Client: How does a nanobody grip a site where oily side chains, which prefer burial, sit beside charged ones, which prefer water? My target is a CdiI immunity protein domain-containing protein.

Target sequence: MGASIFFRRDETIEKPEDRLTSAFIHSSYWDALGDLLDAVFLPDYPQLHEIIKSEEGEYLKFYSFIELDKADFNHAVKLIRDYIAKQQNPTKWQQMANVVWEDVAKPYIIQDKRYQPD

Starting nanobody: DVQLVESGGGLVQAGGSLRLSCAASGFTYSSLQDYWGRQAPGKGREWVSDIDPAGNNGYYASSVKGRFTISRDNAKNTLYLQMNNLKPEDTALYYCVKVYLIGNSLSVVWGQGTQVTVSS

Co-folded model of the target and the binder:
């Protein structure tokens, strides 16, 4: 069973539906990423959490990085990266989330026009 | 603004078939992701199926896999759900959901739903 993560593409693409990309991943990996997003954002950044892991997205099985403005996008990316870097003996569940972030999400993140590496 | 209108619901005997339609109007672009959901009496909303924008890959809840088929006709801007071998537990209000990208915002549009009632 699959679930989605939404990312922006190039805004110059003519058709609006082609301006987003959707990565489909196994539902247990999607759930693991969801727990990572909770751990990263719920303590201090509930506004970022609500944009990425919205109530509608949870029902419809998607997380979205589309609606973050440039500052919030880069802040969210930094928070996730820093959280993962601080893990010292990640559980299997955490490892599943980390794989999704590193192997599925980051390739789209680094191509995003909003992206500013540190 | 986009409006979604479902049709094709009704009363059917167990083992029967129905084909639901969801017509979209007021928007010229294809949606990014299309969904069918349902809500049975006294229960929460349940995701049933979704389909990618190209119409090539459908995904299904385990309760309906092998019996239901999602499809879309991009030329007619219409989403379909073919429901075969219907069971009393499939009785629900069925609604379509379409996700659009408008500027940098997602617009999630919900239909009002069409009732499906499966008698034994």
């Amino acid at each position: 069973m699959g679930a989605s993560i939404f990312f922006r593409r190039d805004e110059t693409i003519e058709k609006p539906e082609d301006r987003l990309t959707s990565a489909f991943i196994h539902s247990s990996y999607w759930d693991a990423l969801g727990d990572l997003l909770d751990a990263v954002f719920l303590p201090d950044y509930p506004q970022l959490h609500e944009i990425i892991k919205s109530e509608e997205g949870e029902y419809l099985k998607f997380y979205s990085f589309i609606e973050l403005d440039k500052a919030d996008f880069n802040h969210a990316v930094k928070l996730i990266r820093d959280y993962i870097a601080k893990q010292q003996n990640p559980t299997k569940w955490q490892q599943m989330a980390n794989v999704v972030w590193e192997d599925v999400a980051k390739p789209y993140i680094i191509q995003d026009k909003r992206y500013q590496p540190d | 603004d986009v409006q979604l209108v479902e049709s094709g619901g009704g009363l059917v005997q167990a083992g029967g078939s129905l084909r639901l339609s969801c017509a979209a109007s007021g928007f010229t672009y294809s949606s990014l992701q299309d969904y069918w959901g349902r809500q049975a009496p006294g229960k929460g909303r349940e995701w049933v199926s979704d389909i990618d924008p190209a119409g090539n890959n459908g995904y299904y809840a385990s309760s309906v896999k092998g019996r239901f088929t999602i499809s879309r006709d991009n030329a007619k801007n219409t989403l379909y759900l073919q429901m075969n071998n219907l069971k009393p537990e499939d009785t629900a209000l069925y609604y379509c959901v379409k996700v659009y990208l408008i500027g940098n915002s997602l617009s999630v549009v919900w239909g009002q739903g069409t009732q499906v009632t499966v008698s034994s």

Consultant: We can take it swap by swap. Every structure and outcome here is computed, and none is measured. Numbering runs sequentially along each chain, not by an antibody scheme, and all swaps are in the binder.

Client: Is the variant with tyrosine 29 to arginine, tyrosine 35 to tryptophan and leucine 106 to isoleucine a poorer binder than the start?

Consultant: Yes, it is predicted to be far poorer. In CDR1, Arg29 only grazes the target, while Trp35 reaches target Tyr59, which loses its hydrogen bond to binder Tyr95. In CDR3, Ile106 adds target Phe6 and Ile66. The bulky tryptophan may disturb the fit, but no swap is isolated.

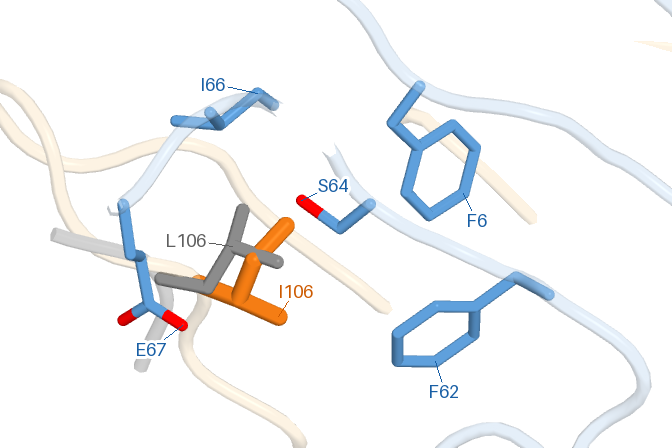
Leucine 106 to isoleucine near target Phe6, Phe62 and Ile66, with the old side chain gray, the new orange and target residues blue. Only one of the repeated predictions is pictured each time, with dashes for its possible hydrogen bonds; the discussion ignores those that don't recur across predictions.

Client: Does tyrosine 29 to serine impair binding?

Consultant: No, predicted binding is left intact. Tyr29 only brushes target Pro16 and serine makes no lasting contact, so the ring seems dispensable. The start remains our working design.

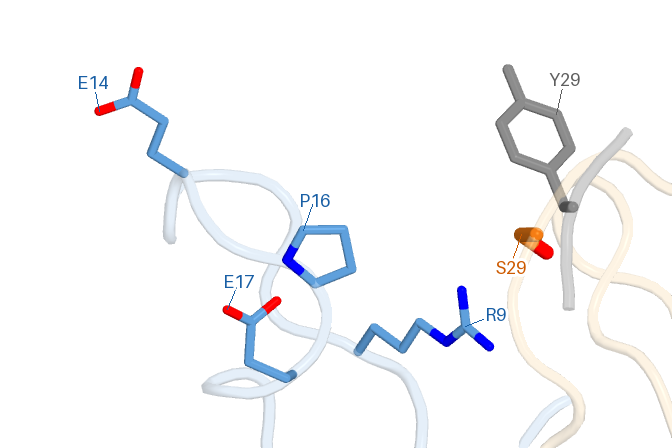
Tyrosine 29 to serine, with target Arg9, Pro16 and Glu17.

Client: Does tyrosine 29 to threonine weaken or strengthen binding?

Consultant: Neither; predicted binding is steady. Threonine also finds no partner. Elsewhere, binder Leu101 gains target Ile66 while binder Leu32 leaves target Leu20. The swap isn't kept.

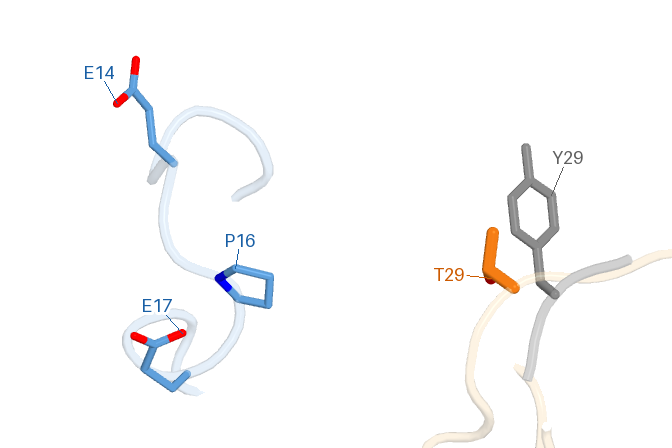
Tyrosine 29 to threonine, with target Glu14, Pro16 and Glu17.

Client: Do tyrosine 59 to histidine, leucine 106 to glycine and valine 108 to tyrosine undermine the working design?

Consultant: Yes, severely, in the prediction. The original residues rest against target Phe24, Phe62 and Glu56 respectively, but the variant cannot be placed reliably. Stripping away the nonpolar side chain at 106 is one plausible cause.

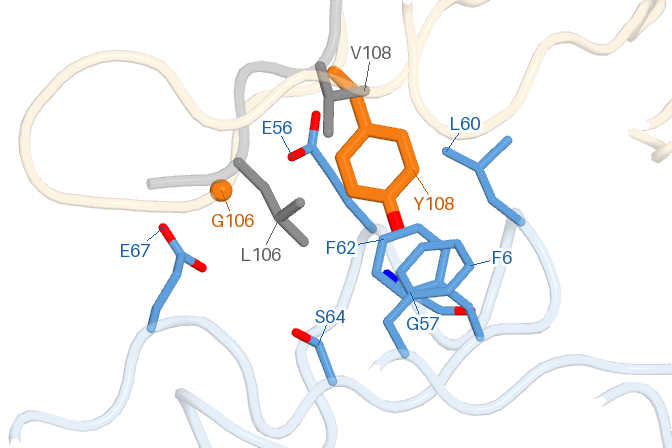
Leucine 106 to glycine and valine 108 to tyrosine, overlaid on the earlier pose near target Glu56, Phe62 and Glu67.

Client: What's the effect of glycine 58 to isoleucine?

Consultant: Positive, as predicted binding goes, and this becomes the working design. Neither residue holds the target, yet its CDR2 neighbours gain: Asp50 hydrogen-bonds to the backbone of target Gly2, and Asn57 meets target Phe24. Binder Tyr35 also reaches target Met1, though binder Trp110 loses its hydrogen bond to target Glu56. Replacing flexible glycine may steady the loop.

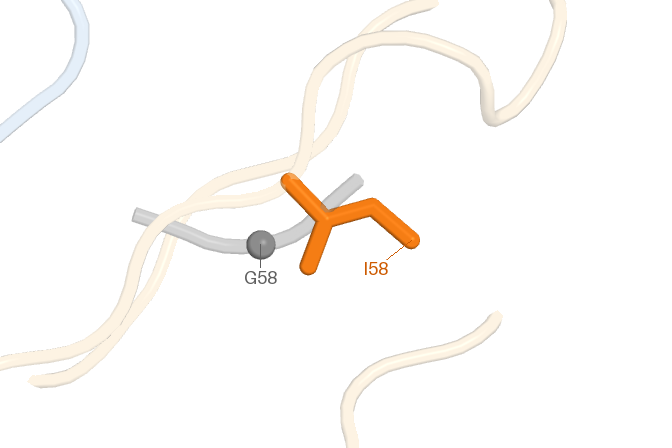
Glycine 58 to isoleucine, with no target residue close enough to draw.

Client: Do aspartate 52 to glycine, tyrosine 59 to histidine and glycine 103 to leucine make a poorer binder?

Consultant: Yes, a much poorer one is predicted. Gly52 gives up target Phe24, the smaller His59 loses target Met1, and position 103 stays unengaged. Thinner CDR2 packing may be responsible.

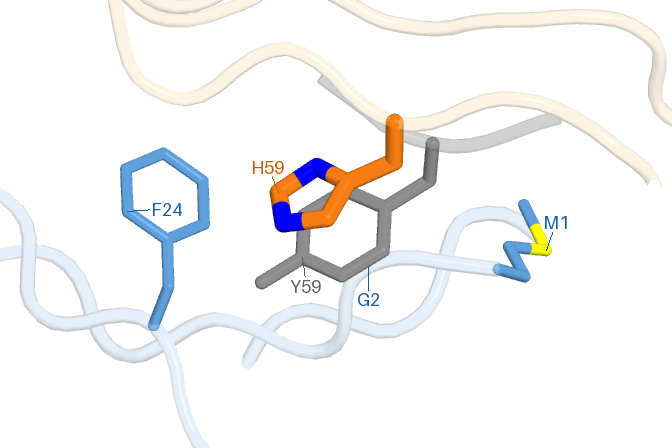
Tyrosine 59 to histidine, with target Met1, Gly2 and Phe24.

Client: Does tyrosine 35 to glutamate impair binding?

Consultant: Yes, predicted binding is badly impaired. Tyr35 lies against target Met1 and Leu60 and hydrogen-bonds to the latter's backbone. Glutamate keeps only the Leu60 packing, and a charge in that oily spot is probably costly, despite new hydrogen bonds from binder Gln33.

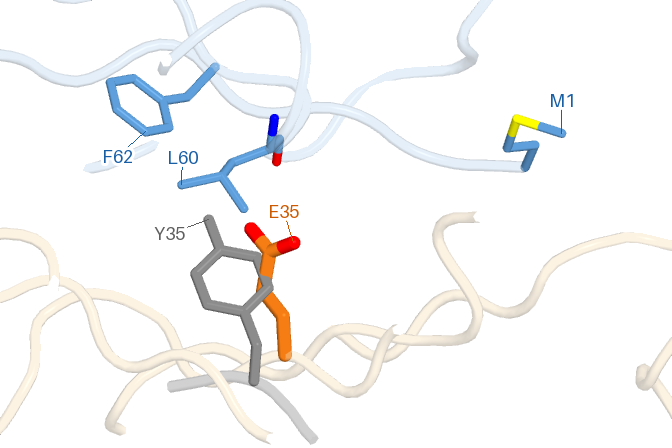
Tyrosine 35 to glutamate, with target Met1, Leu60 and Phe62.

Client: Do asparagine 57 to tyrosine, isoleucine 102 to valine and leucine 106 to valine weaken or strengthen binding?

Consultant: They strengthen predicted binding, and all are carried forward. Tyr57 keeps target Phe24, perhaps with better ring-to-ring packing. Val106 trades target Phe6 for Ile66, binder Val99 gains target Phe62, and position 102 has no stable partner either way. The credit belongs to the set.

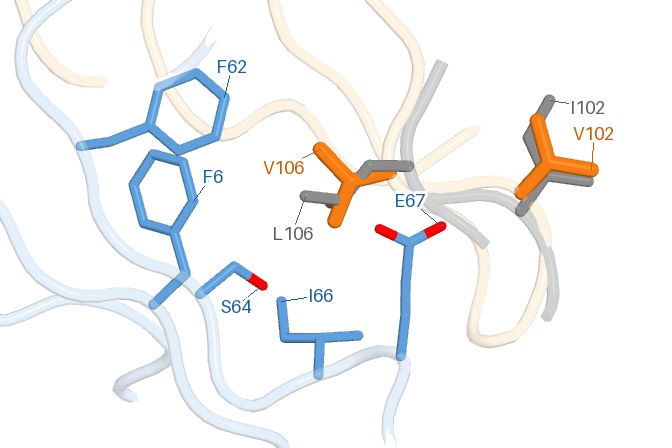
Leucine 106 to valine and isoleucine 102 to valine, with target Phe62, Ile66 and Glu67.

Client: Does valine 106 to asparagine undermine what the working design does well?

Consultant: Yes, predicted binding falls sharply. Valine nestles against target Phe62, Ile66 and Glu67, with a backbone hydrogen bond to Glu67. With asparagine, no dependable arrangement emerges; a polar amide probably suits this oily patch poorly.

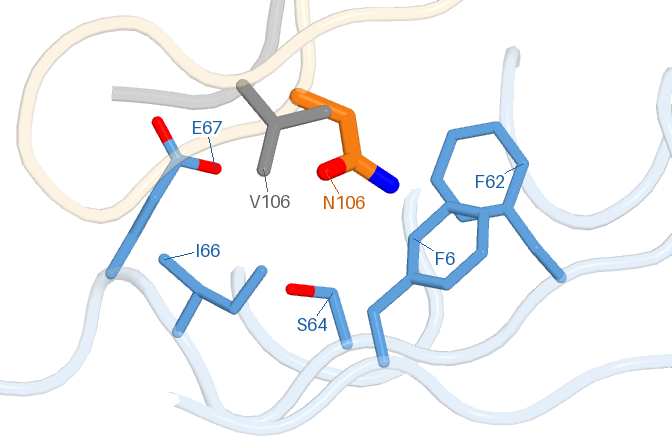
Valine 106 to asparagine, overlaid on the earlier pose near target Phe62, Ile66 and Glu67.

Client: What's the effect of valine 99 to phenylalanine with valine 106 to histidine?

Consultant: Strongly negative, by prediction. Phe99 extends from target Phe62 to Phe6 and Ile66. His106 hydrogen-bonds to target Glu56 and Glu67 but leaves Phe62 and Ile66, and binder Val97 loses target Leu60. The new bonds apparently don't repay the rearranged packing, though either swap could be at fault.

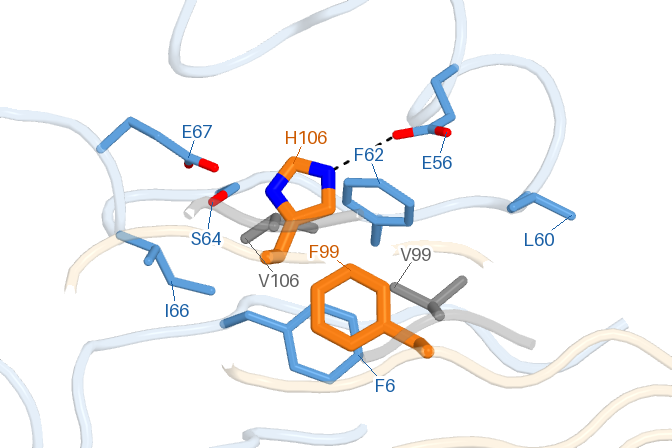
Valine 106 to histidine and valine 99 to phenylalanine, with target Glu56, Phe62 and Glu67.

Client: Is the valine 106 to aspartate variant a poorer binder?

Consultant: Yes, far poorer in the prediction. Aspartate hydrogen-bonds to target Ser64 but loses Phe62 and the backbone bond to Glu67. Its negative charge also sits near that glutamate, probably repelling it.

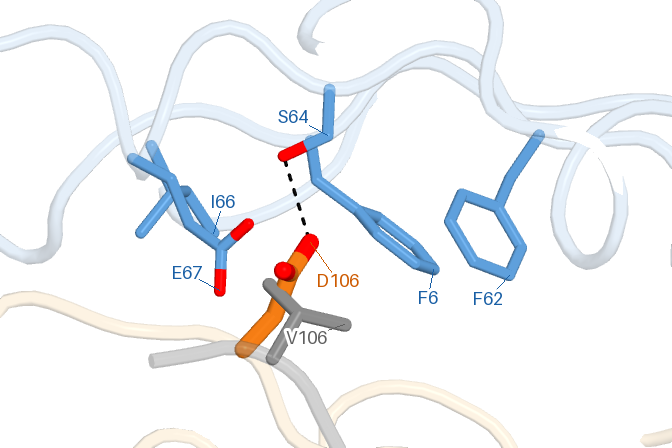
Valine 106 to aspartate, with target Phe62, Ser64 and Glu67.

Client: Do leucine 32 to methionine, tyrosine 57 to valine and serine 105 to asparagine impair binding?

Consultant: Yes, modelled binding is impaired. In CDR1, Met32 keeps target Phe6 but loses Ile66. Val57 still meets target Phe24, without a ring to offer, and position 105 still skims target Glu67. Reduced packing at 32 or 57 could explain it.

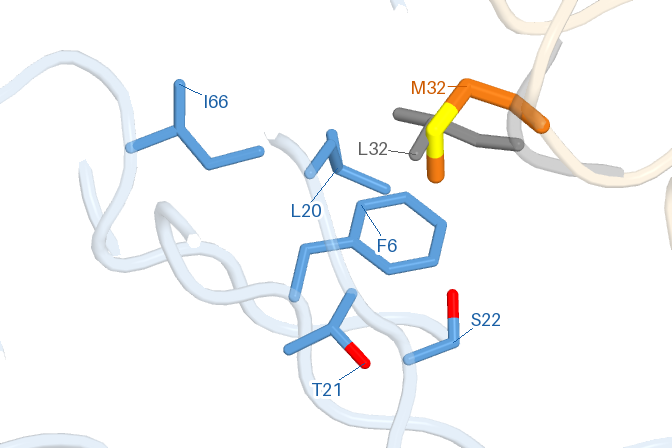
Leucine 32 to methionine, with target Phe6 and Ile66.

Client: Does valine 108 to proline weaken or strengthen binding?

Consultant: It weakens predicted binding. Proline retains target Glu56 and Leu60 and adds Phe62, but binder Asn104 loses target Arg8. Proline's constrained backbone may reshape CDR3.

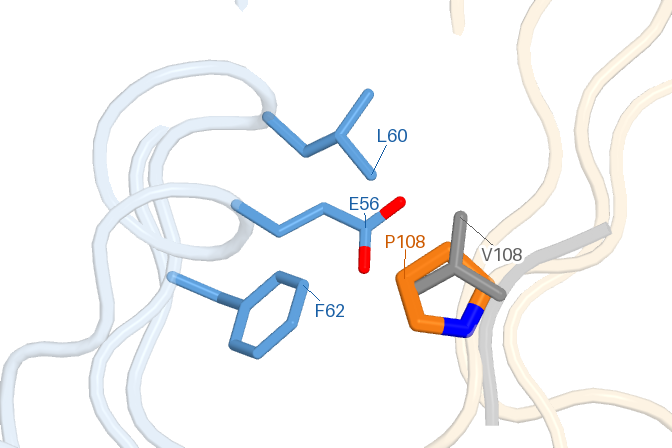
Valine 108 to proline, with target Glu56, Leu60 and Phe62.

Client: Do glutamine 33 to leucine and valine 108 to tryptophan undermine the working design?

Consultant: Yes, a large loss is predicted. Leu33 keeps target Phe24 and Trp108 adds target Phe62. However, binder Tyr35 and Asp50 lose their hydrogen bonds to the target backbone, perhaps because the big ring nudges the binder aside.

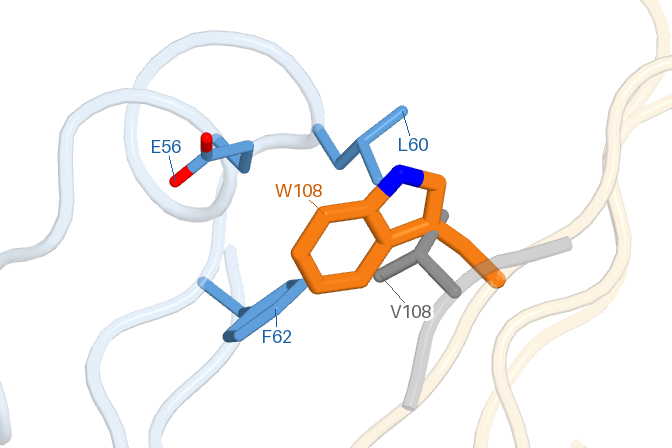
Valine 108 to tryptophan, with target Glu56, Leu60 and Phe62.

Client: What's the effect of aspartate 52 to threonine, tyrosine 59 to phenylalanine and asparagine 104 to glutamate?

Consultant: Very negative for predicted binding. Thr52 keeps target Phe24, Phe59 keeps target Met1 and Gly2, and Glu104 even adds a salt bridge to target Arg8. The contacts don't explain this loss.

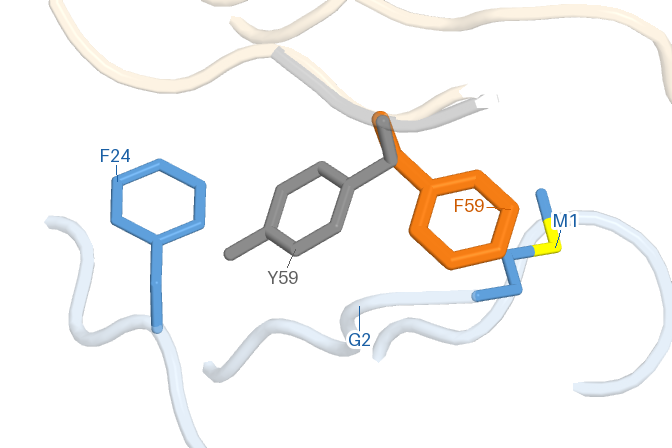
Tyrosine 59 to phenylalanine, with target Met1, Gly2 and Phe24.

Client: Is the variant with tyrosine 35 to histidine and tyrosine 57 to phenylalanine a poorer binder?

Consultant: Yes, it is expected to be poorer. Phe57 retains target Phe24, but His35 only brushes target Met1 and Leu60 and loses the bond to Leu60's backbone. Histidine may be too short here.

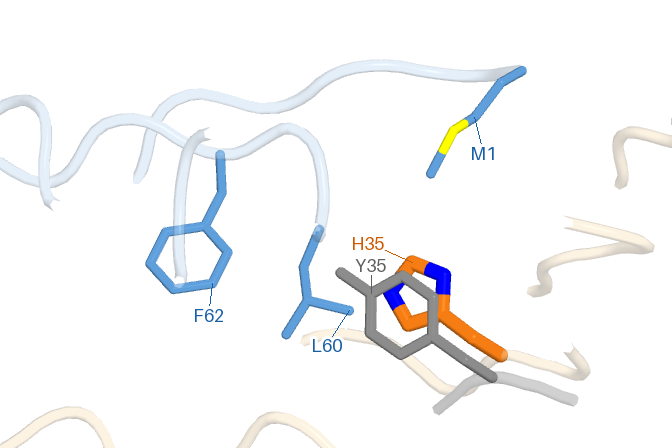
Tyrosine 35 to histidine, with target Met1, Leu60 and Phe62.

Client: Do serine 30 to isoleucine and serine 105 to lysine impair binding?

Consultant: No, they improve predicted binding, and both join the working design. Ile30 leans on target Arg9, where serine had no regular partner. Lys105, like serine, hardly reaches target Glu67, though opposite charges may help. Target Met1 shifts from binder Tyr35 to Asp50. Either swap could supply the gain.

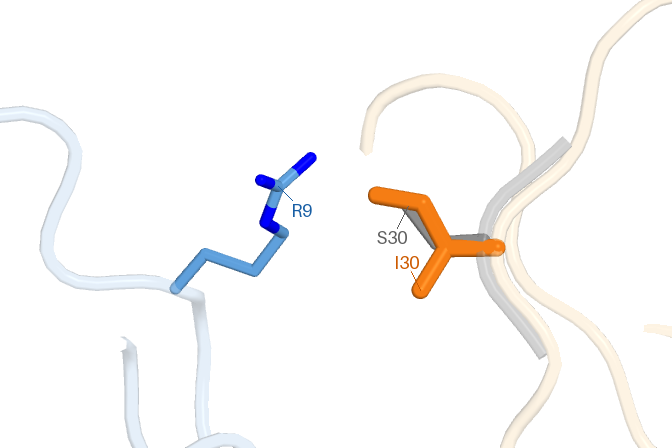
Serine 30 to isoleucine, with target Arg9.

Client: Do aspartate 52 to glycine, tyrosine 57 to isoleucine and leucine 101 to phenylalanine weaken or strengthen binding?

Consultant: They greatly weaken computed binding. Ile57 still meets target Phe24, but Gly52 nearly lets go of it. Phe101 keeps target Ile66 and adds Arg8, while binder Ile30 moves from target Arg9 to Glu17 and Leu20. A looser hold around Phe24 may contribute.

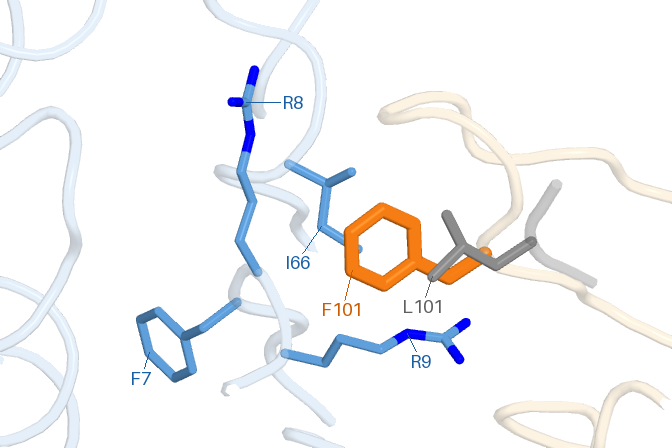
Leucine 101 to phenylalanine, with target Arg8 and Ile66.

Client: Do leucine 32 to isoleucine and tyrosine 59 to phenylalanine undermine the working design?

Consultant: Yes, predicted binding declines. Ile32 keeps target Phe6. Phe59 trades target Met1 for Phe24, and binder Asp50 also loses Met1. The tyrosine hydroxyl may matter, but position 59 never changes alone.

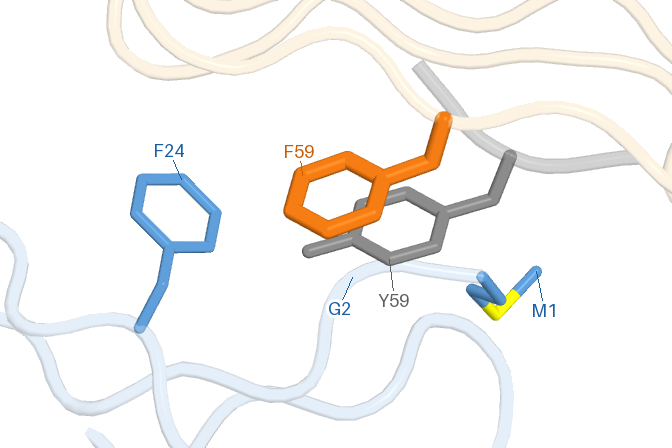
Tyrosine 59 to phenylalanine, beside target Met1, Gly2 and Phe24.

Client: Which design is best overall?

Consultant: The one carrying Ile30, Tyr57, Ile58, Val102, Lys105 and Val106. It is predicted to bind far better than the start, with a confidently modelled interface.

Its sequence: DVQLVESGGGLVQAGGSLRLSCAASGFTYISLQDYWGRQAPGKGREWVSDIDPAGNYIYYASSVKGRFTISRDNAKNTLYLQMNNLKPEDTALYYCVKVYLVGNKVSVVWGQGTQVTVSS

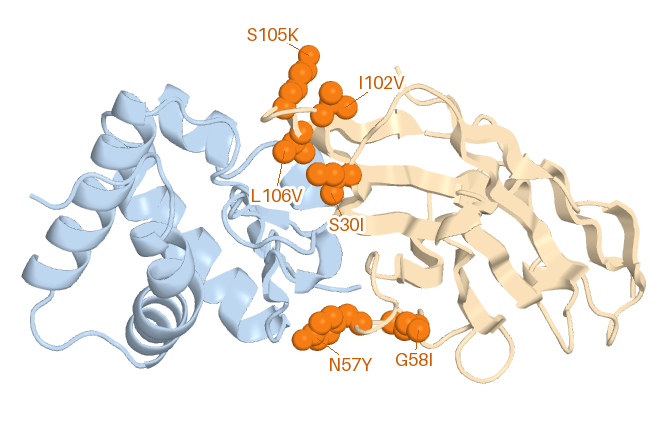
The final complex, target pale blue and binder pale orange, with changed side chains as orange spheres.

Client: So what does this target want from a binder?

Consultant: The predictions favor compact nonpolar CDR3 side chains, with valines at 97, 99, 106 and 108 covering target Phe6, Leu60, Phe62 and Ile66. They favor binder Tyr35 and Asp50 hydrogen-bonding to the target backbone, binder Asp52 and Tyr57 against target Phe24, and binder Tyr59 over target Met1 and Gly2. Isoleucine beats glycine at 58, apparently indirectly, and Ile30 with Lys105 helps as a pair.

They disfavor asparagine or aspartate at 106, glutamate at 35 and proline at 108. Less certainly, because other swaps come with them, they disfavor large rings at 108 and glycine at 52. An added contact, even a salt bridge, is no assurance of better predicted binding.